# Design review: a nanobody against ribonuclease VapC

Target, ribonuclease VapC from Thermococcaceae: MGGVAVVDTNVLLYSVNRSSERYEEARDIINSLDRIVLPTIVVYEFVWNLAVAGASPQEAERTLSKILLNERVALADDRGYLLSAFELFGNLGLKHYNDSVILAIAKEVGTLASYDKKLRNRARKVGIKTIPEVLE

Starting nanobody: QVQLQESGGGLVQAGGSLRLSCAASGSTSSISSAGWYRQAPGKQRELVAVIISESTSYADSVKGRFTISRDNAKNTVYLQMDSLRPEDTAVYYCNADLKDEVVDDYWGQGTQVTVSS

The site was largely helical and rich in basic residues. The target's Arg62 lay among the binder's Ser33, Val50, Ile52, Asn95 and Asp97. Further along CDR3, the binder's Val102 and Val103 covered a hydrophobic patch around the target's Ile30, Ile36 and Ile67, while its Asp104 and Asp105 paired with the target's Arg27 and Arg18.

All structures and binding outcomes here were computed, and none was measured. Each round changed the parent, the best design up to that point. Numbering is sequential along each chain and follows no antibody scheme.

## 1. D104G

D104G against the parent: the predicted advantage went to the variant. Asp104 in CDR3 had made a salt bridge to the target's Arg27 and a hydrogen bond to its Asn31, whereas glycine only grazed the surface. The target's Asn31 now bonded to the backbone of the binder's Val102 and Val103 and packed against its Glu101. Glycine may have let the loop settle closer, outweighing the lost charge pair. The substitution was kept.

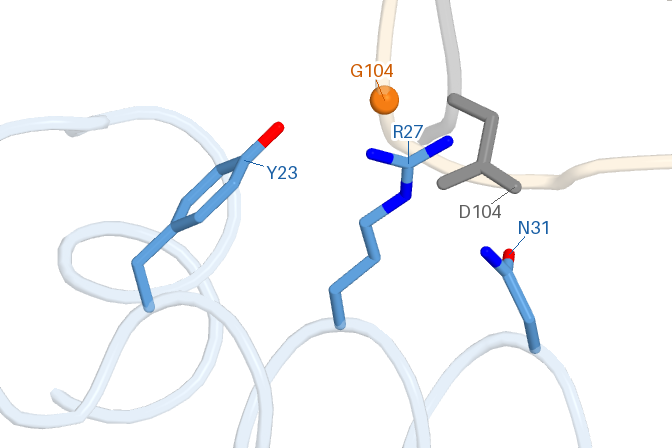
D104G near target Tyr23, Arg27 and Asn31, with the old side chain in gray, the new in orange and the target's residues in blue. In every panel, a dashed line is a polar contact in that particular model; the text goes by what most predictions agree on, which may be fewer bonds.

## 2. L98F + D100S

Following L98F + D100S, the complex showed improved predicted binding. Both CDR3 positions bonded to the target through their backbones, 98 to Lys66 and 100 to Arg72, before and after the change. The contacts therefore did not explain the gain, and neither substitution could be credited alone. Both were carried forward.

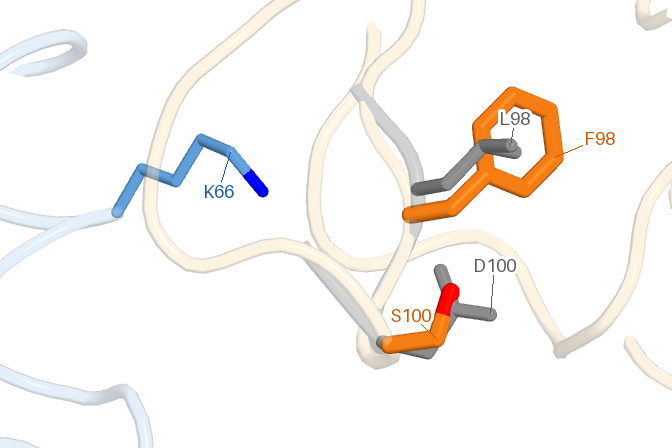
L98F + D100S with target Lys66.

## 3. S33M + G104L

S33M + G104L was predicted to give a far poorer binder than the parent. No reliable pose emerged. Methionine removed the CDR1 hydroxyl that had bonded to the target's Arg62, and leucine added bulk where glycine had skimmed its Arg27 and Lys66. Either could have been responsible, and both were dropped.

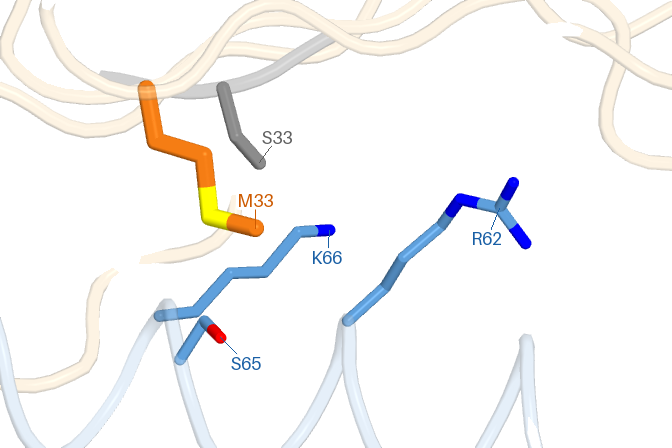
S33M with target Arg62, Ser65 and Lys66.

## 4. A34Q + D97E

Carrying A34Q + D97E, the modelled complex appeared far less stable than the parent's. Its arrangement was too uncertain to read. Asp97 in CDR3 had bridged the target's Arg62 and Lys66, while Ala34 in CDR1 had hardly reached Arg62. Glutamate kept the charge but may have overshot its partners, or glutamine may have crowded the loop. The parent stayed.

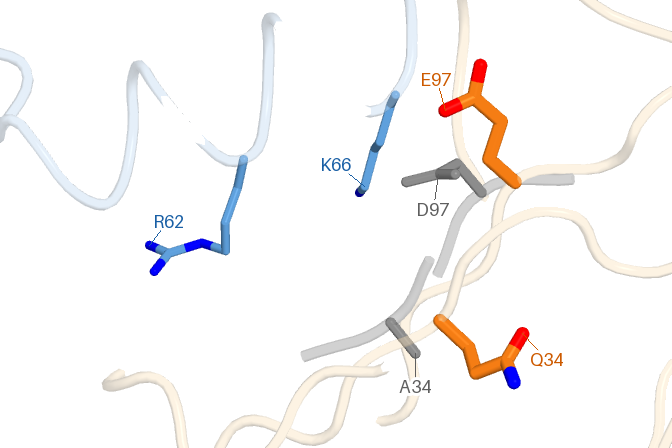
A34Q + D97E with target Arg62 and Lys66.

## 5. N95G

With N95G, recognition of the target was predicted to deteriorate sharply. Asn95, at the base of CDR3, had hydrogen-bonded to the target's Arg62 through both side chain and backbone. Glycine left only a faint contact, and a new salt bridge from the binder's Asp105 to Arg62 did not compensate. Asparagine probably helped hold the arginine in place, and it was retained.

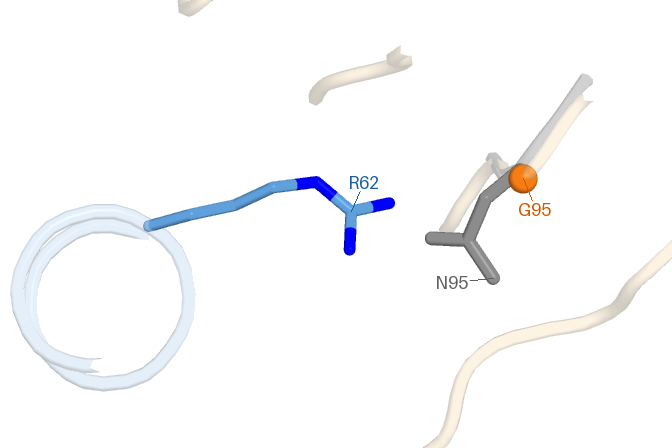
N95G with target Arg62.

## 6. T28S + V102I

T28S + V102I against the parent was roughly a tie in predicted binding. Position 28 in CDR1 had no lasting target contact with either residue. Isoleucine at 102 still packed against the target's Ile30, Ile36 and Arg72, and exchanged Asn70 for Val73. Elsewhere, the binder lost Asp97's salt bridge to Arg62 and the backbone bonds from Phe98 and Glu101 to Lys66. The patch seemed to tolerate a slightly larger branched residue, but the pair was not adopted.

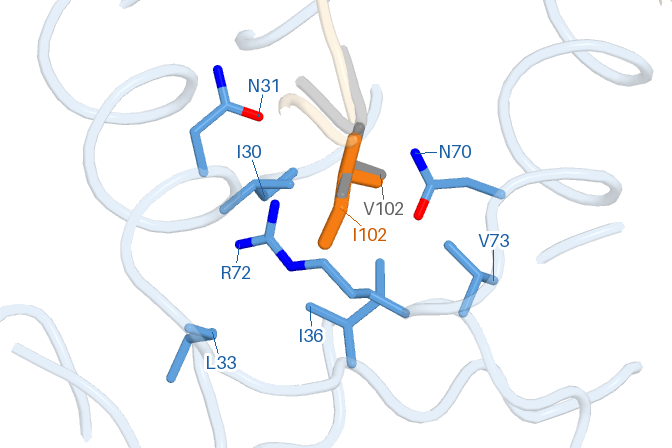
V102I among target Ile30, Asn31, Ile36, Asn70, Arg72 and Val73.

## 7. A34P + V102N

Following A34P + V102N, predicted binding was severely impaired. The binder could not be placed with confidence. Asparagine put a polar amide where valine had covered the target's Ile30 and Ile36, and proline removed a backbone NH and could have distorted the strand at the end of CDR1. The effects could not be separated, and neither substitution was kept.

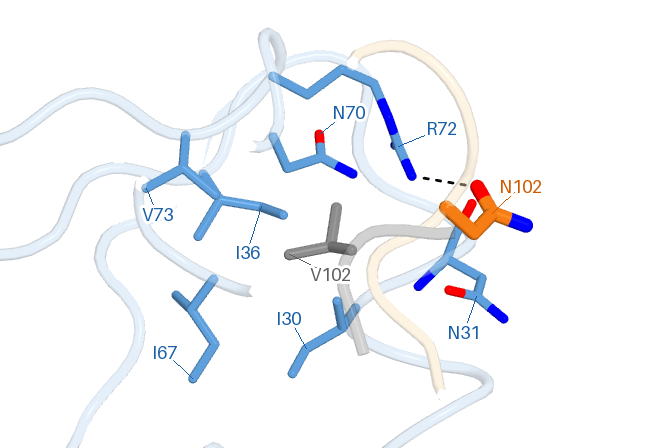
V102N among target Ile30, Asn31, Ile36, Ile67, Asn70 and Val73.

## 8. D97W + V102L

D97W + V102L was expected to bind far more poorly than the parent. Modelling gave no trustworthy complex. Tryptophan replaced the carboxylate between the target's Arg62 and Lys66 with a large neutral ring, while leucine kept position 102 hydrophobic but changed its branching. The former was the more drastic change, though it was not tested alone. Both were discarded.

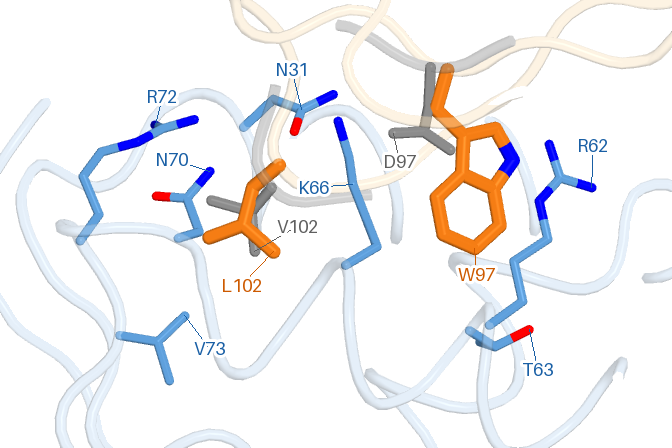
D97W + V102L with target Asn31, Arg62, Lys66, Asn70 and Val73.

## 9. S33Q

Carrying S33Q, the complex appeared less stable in the prediction. Like serine, glutamine hydrogen-bonded to the target's Arg62, and it also reached that residue's backbone and packed against it. However, the binder's Asp97 lost its salt bridge to the same arginine. The long side chain may have disturbed that pairing, so its added contacts brought no net gain. Serine remained.

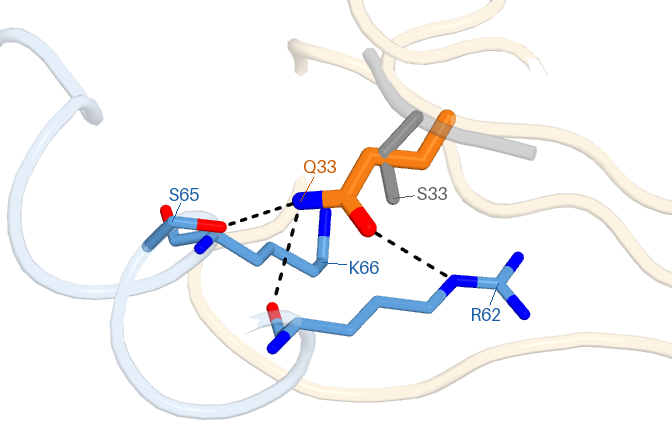
S33Q with target Arg62, Ser65 and Lys66.

## 10. V102I + D105R

With V102I + D105R, recognition was expected to deteriorate greatly. No dependable binding pose was found. Asp105 in CDR3 had paired with the target's Arg18, so arginine put a positive charge against a basic surface. Because V102I had been tolerated alongside T28S in round 6, repulsion at 105 was the likelier cause. The parent was unchanged.

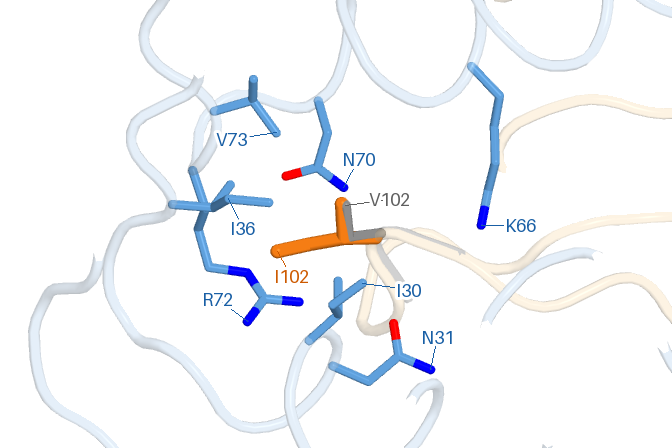
V102I with target Ile30, Asn31, Ile36, Lys66, Asn70 and Val73.

## 11. A34D

A34D against the parent: the computed advantage lay with the parent. Aspartate, like alanine, made only marginal contact with the target's Arg62 and formed no salt bridge. The binder's Phe98 and Glu101 lost their backbone bonds to the target's Lys66, suggesting an indirect disturbance of CDR3. Alanine, which had also been replaced in rounds 4 and 7, was retained.

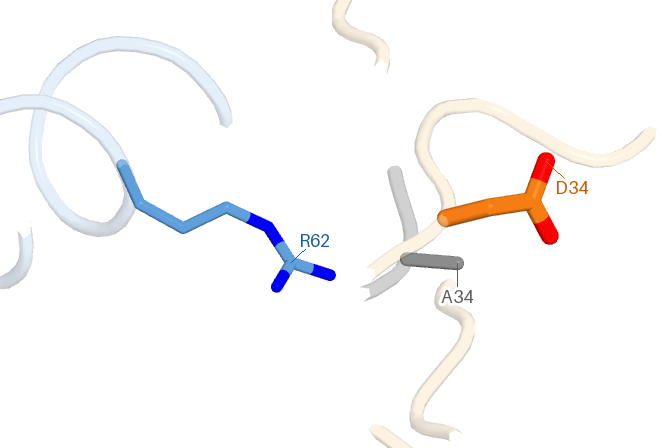
A34D with target Arg62.

## 12. G35A + D105F

Following G35A + D105F, the model showed improved binding. Phenylalanine gave up aspartate's bonds to the target's Arg18 and lay against its Arg62, Thr63 and Lys66, whose long basic side chains can suit an aromatic ring. Position 35 in CDR1 still only brushed Arg62. The binder's Trp107 now packed against Arg18, its Ser33 packed against Arg62, and its Tyr37 switched its hydrogen bond from Arg62 to the target's Glu59. The ring was a plausible contributor, but the substitutions were not separated. Both entered the parent.

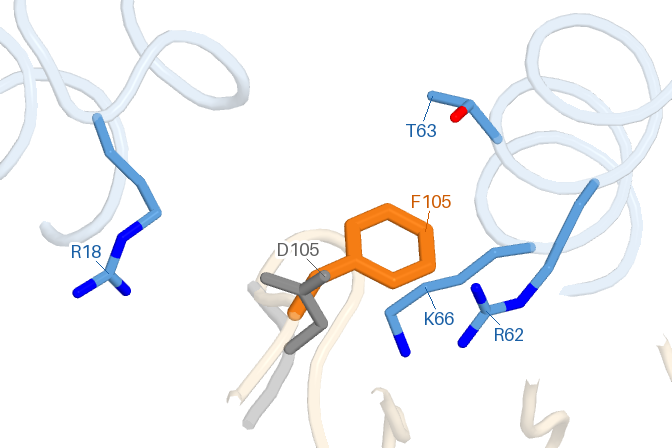
D105F with target Arg18, Arg62, Thr63 and Lys66.

## 13. E101K

E101K was predicted to make a poorer binder than the parent. Lysine preserved this CDR3 position's packing against the target's Asn31 and its backbone bonds to Lys66 and Asn70. It lost glutamate's salt bridge to the target's Arg27, and the binder's Tyr106 also lost a hydrogen bond to that arginine. Charge reversal was the probable cause, and glutamate stayed.

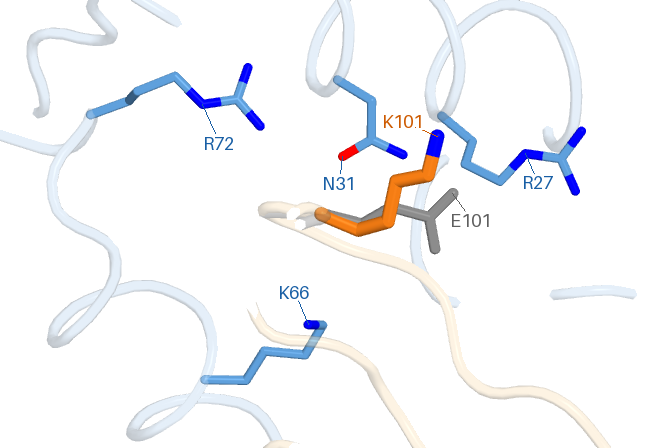
E101K with target Arg27, Asn31, Lys66 and Arg72.

## 14. S33T

Carrying S33T, the modelled complex appeared more stable than the parent's. Threonine kept serine's hydrogen bond and packing with the target's Arg62 and added packing against its Lys66. The binder's Ala35 now packed against Arg62 and its Ile52 against Ser65, although Val102 lost contact with Ile67. A methyl group apparently filled space while preserving the short reach of the hydroxyl, which glutamine had not done. The substitution was kept.

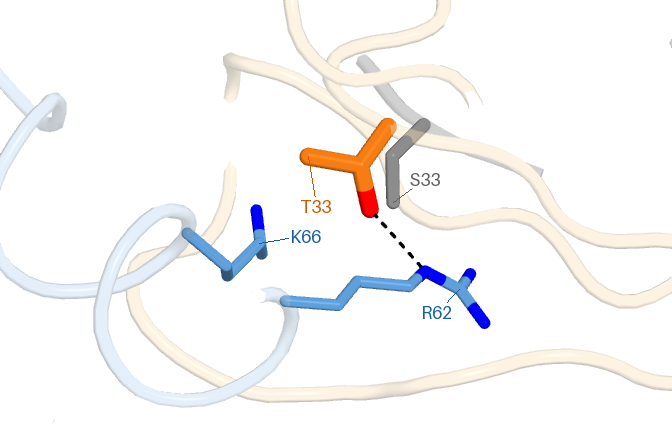
S33T with target Arg62 and Lys66.

## 15. Y106G

With Y106G, predicted recognition deteriorated markedly. Tyr106 in CDR3 had only lightly touched the target's Arg27, yet its removal shifted the pose, leaving glycine faintly touching Arg18. The binder's Tyr37, Phe98 and Lys99 lost their hydrogen bonds to the target's Glu59, Lys66 and Asn70, respectively, and new contacts with Leu69, Glu71 and Lys66 did not make up for them. Tyrosine may have supported the loop's shape, and it was retained.

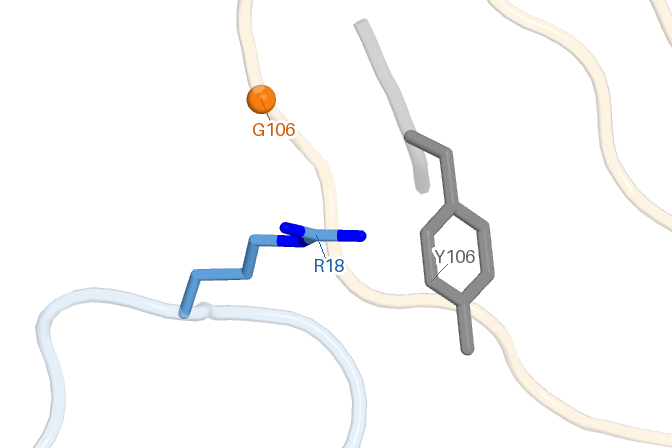
Y106G with target Arg18, showing the old binder laid onto the new pose.

## 16. S100N + V103L

S100N + V103L against the parent: the parent held a large predicted advantage. Position 100 kept its backbone bond to the target's Arg72. Leucine at 103 still met the target's Ile67 and Asn31 and gained Val16, but lost valine's packing against Ser15, Arg27 and Ile30. That suggested a poor fit in shape, though an effect of asparagine could not be excluded. Neither was adopted.

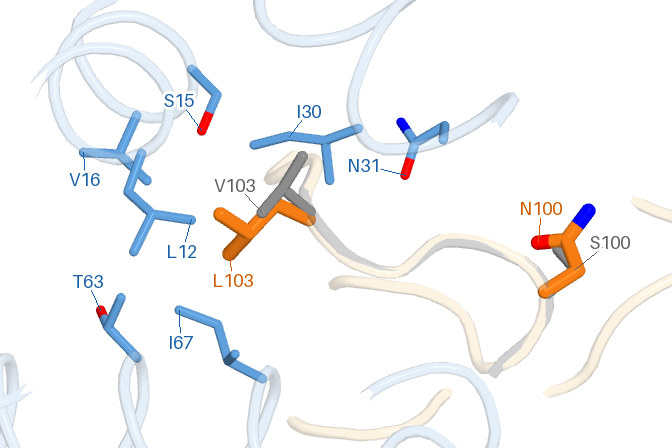
S100N + V103L with target Ser15, Val16, Ile30, Asn31 and Ile67.

## 17. I52F

Following I52F, the complex showed impaired predicted binding. Phenylalanine in CDR2 packed against the same target residues as isoleucine, namely Glu61, Arg62 and Ser65, while the binder's Ala35 lost its packing against Arg62. The ring found no new partner and may have loosened the fit around the arginine. Isoleucine stayed.

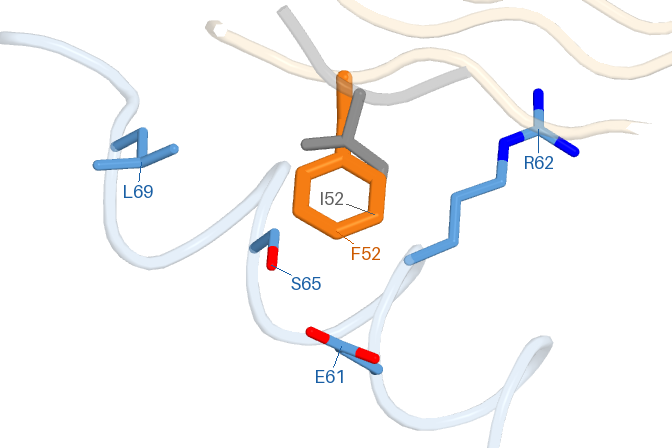
I52F with target Glu61, Arg62, Ser65 and Leu69.

## The final design and the target's preferences

The best design came from round 14 and carried S33T + G35A + L98F + D100S + D104G + D105F. It was predicted to bind far better than the starting nanobody, with a confidently modelled interface.

Final nanobody: QVQLQESGGGLVQAGGSLRLSCAASGSTSSISTAAWYRQAPGKQRELVAVIISESTSYADSVKGRFTISRDNAKNTVYLQMDSLRPEDTAVYYCNADFKSEVVGFYWGQGTQVTVSS

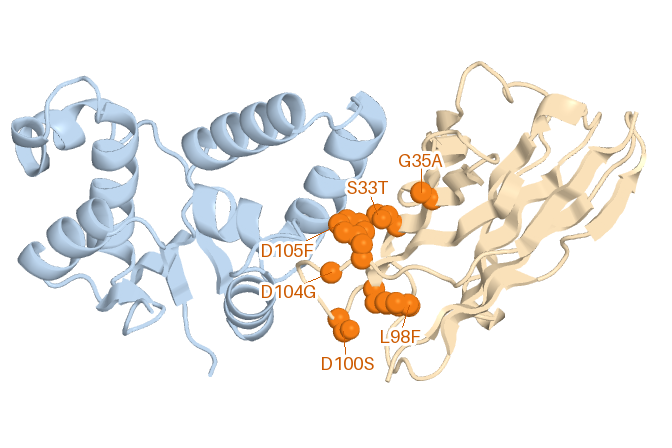
The whole final complex, with the target in pale blue, the binder in pale orange and side chains that differ from the start as orange spheres.

The predictions favored a close fit around the target's Arg62 and Lys66. On the binder, that meant a short hydroxyl side chain at 33, preferably threonine, with asparagine at 95, aspartate at 97 and isoleucine at 52. Alanine at 35 and an aromatic ring at 105 were favored as a pair.

The rest of CDR3 carried the other part of the interface. Its backbone bonded to the target's Asn31, Lys66, Asn70 and Arg72, and an acid at 101 paired with Arg27. The patch around the target's Ile30 suited branched hydrophobic residues, with valine or isoleucine at 102 and valine at 103. Gly104, Ala34 and Tyr106 were favored despite little direct contact, probably for their effect on loop shape.

The predictions argued against long side chains at 33, an acid at 34, an aromatic ring at 52, glycine at 95 or 106, and positive charge at 101 and probably 105. Although the site was basic, acids were not favored everywhere: the best design had shed aspartates at 100, 104 and 105.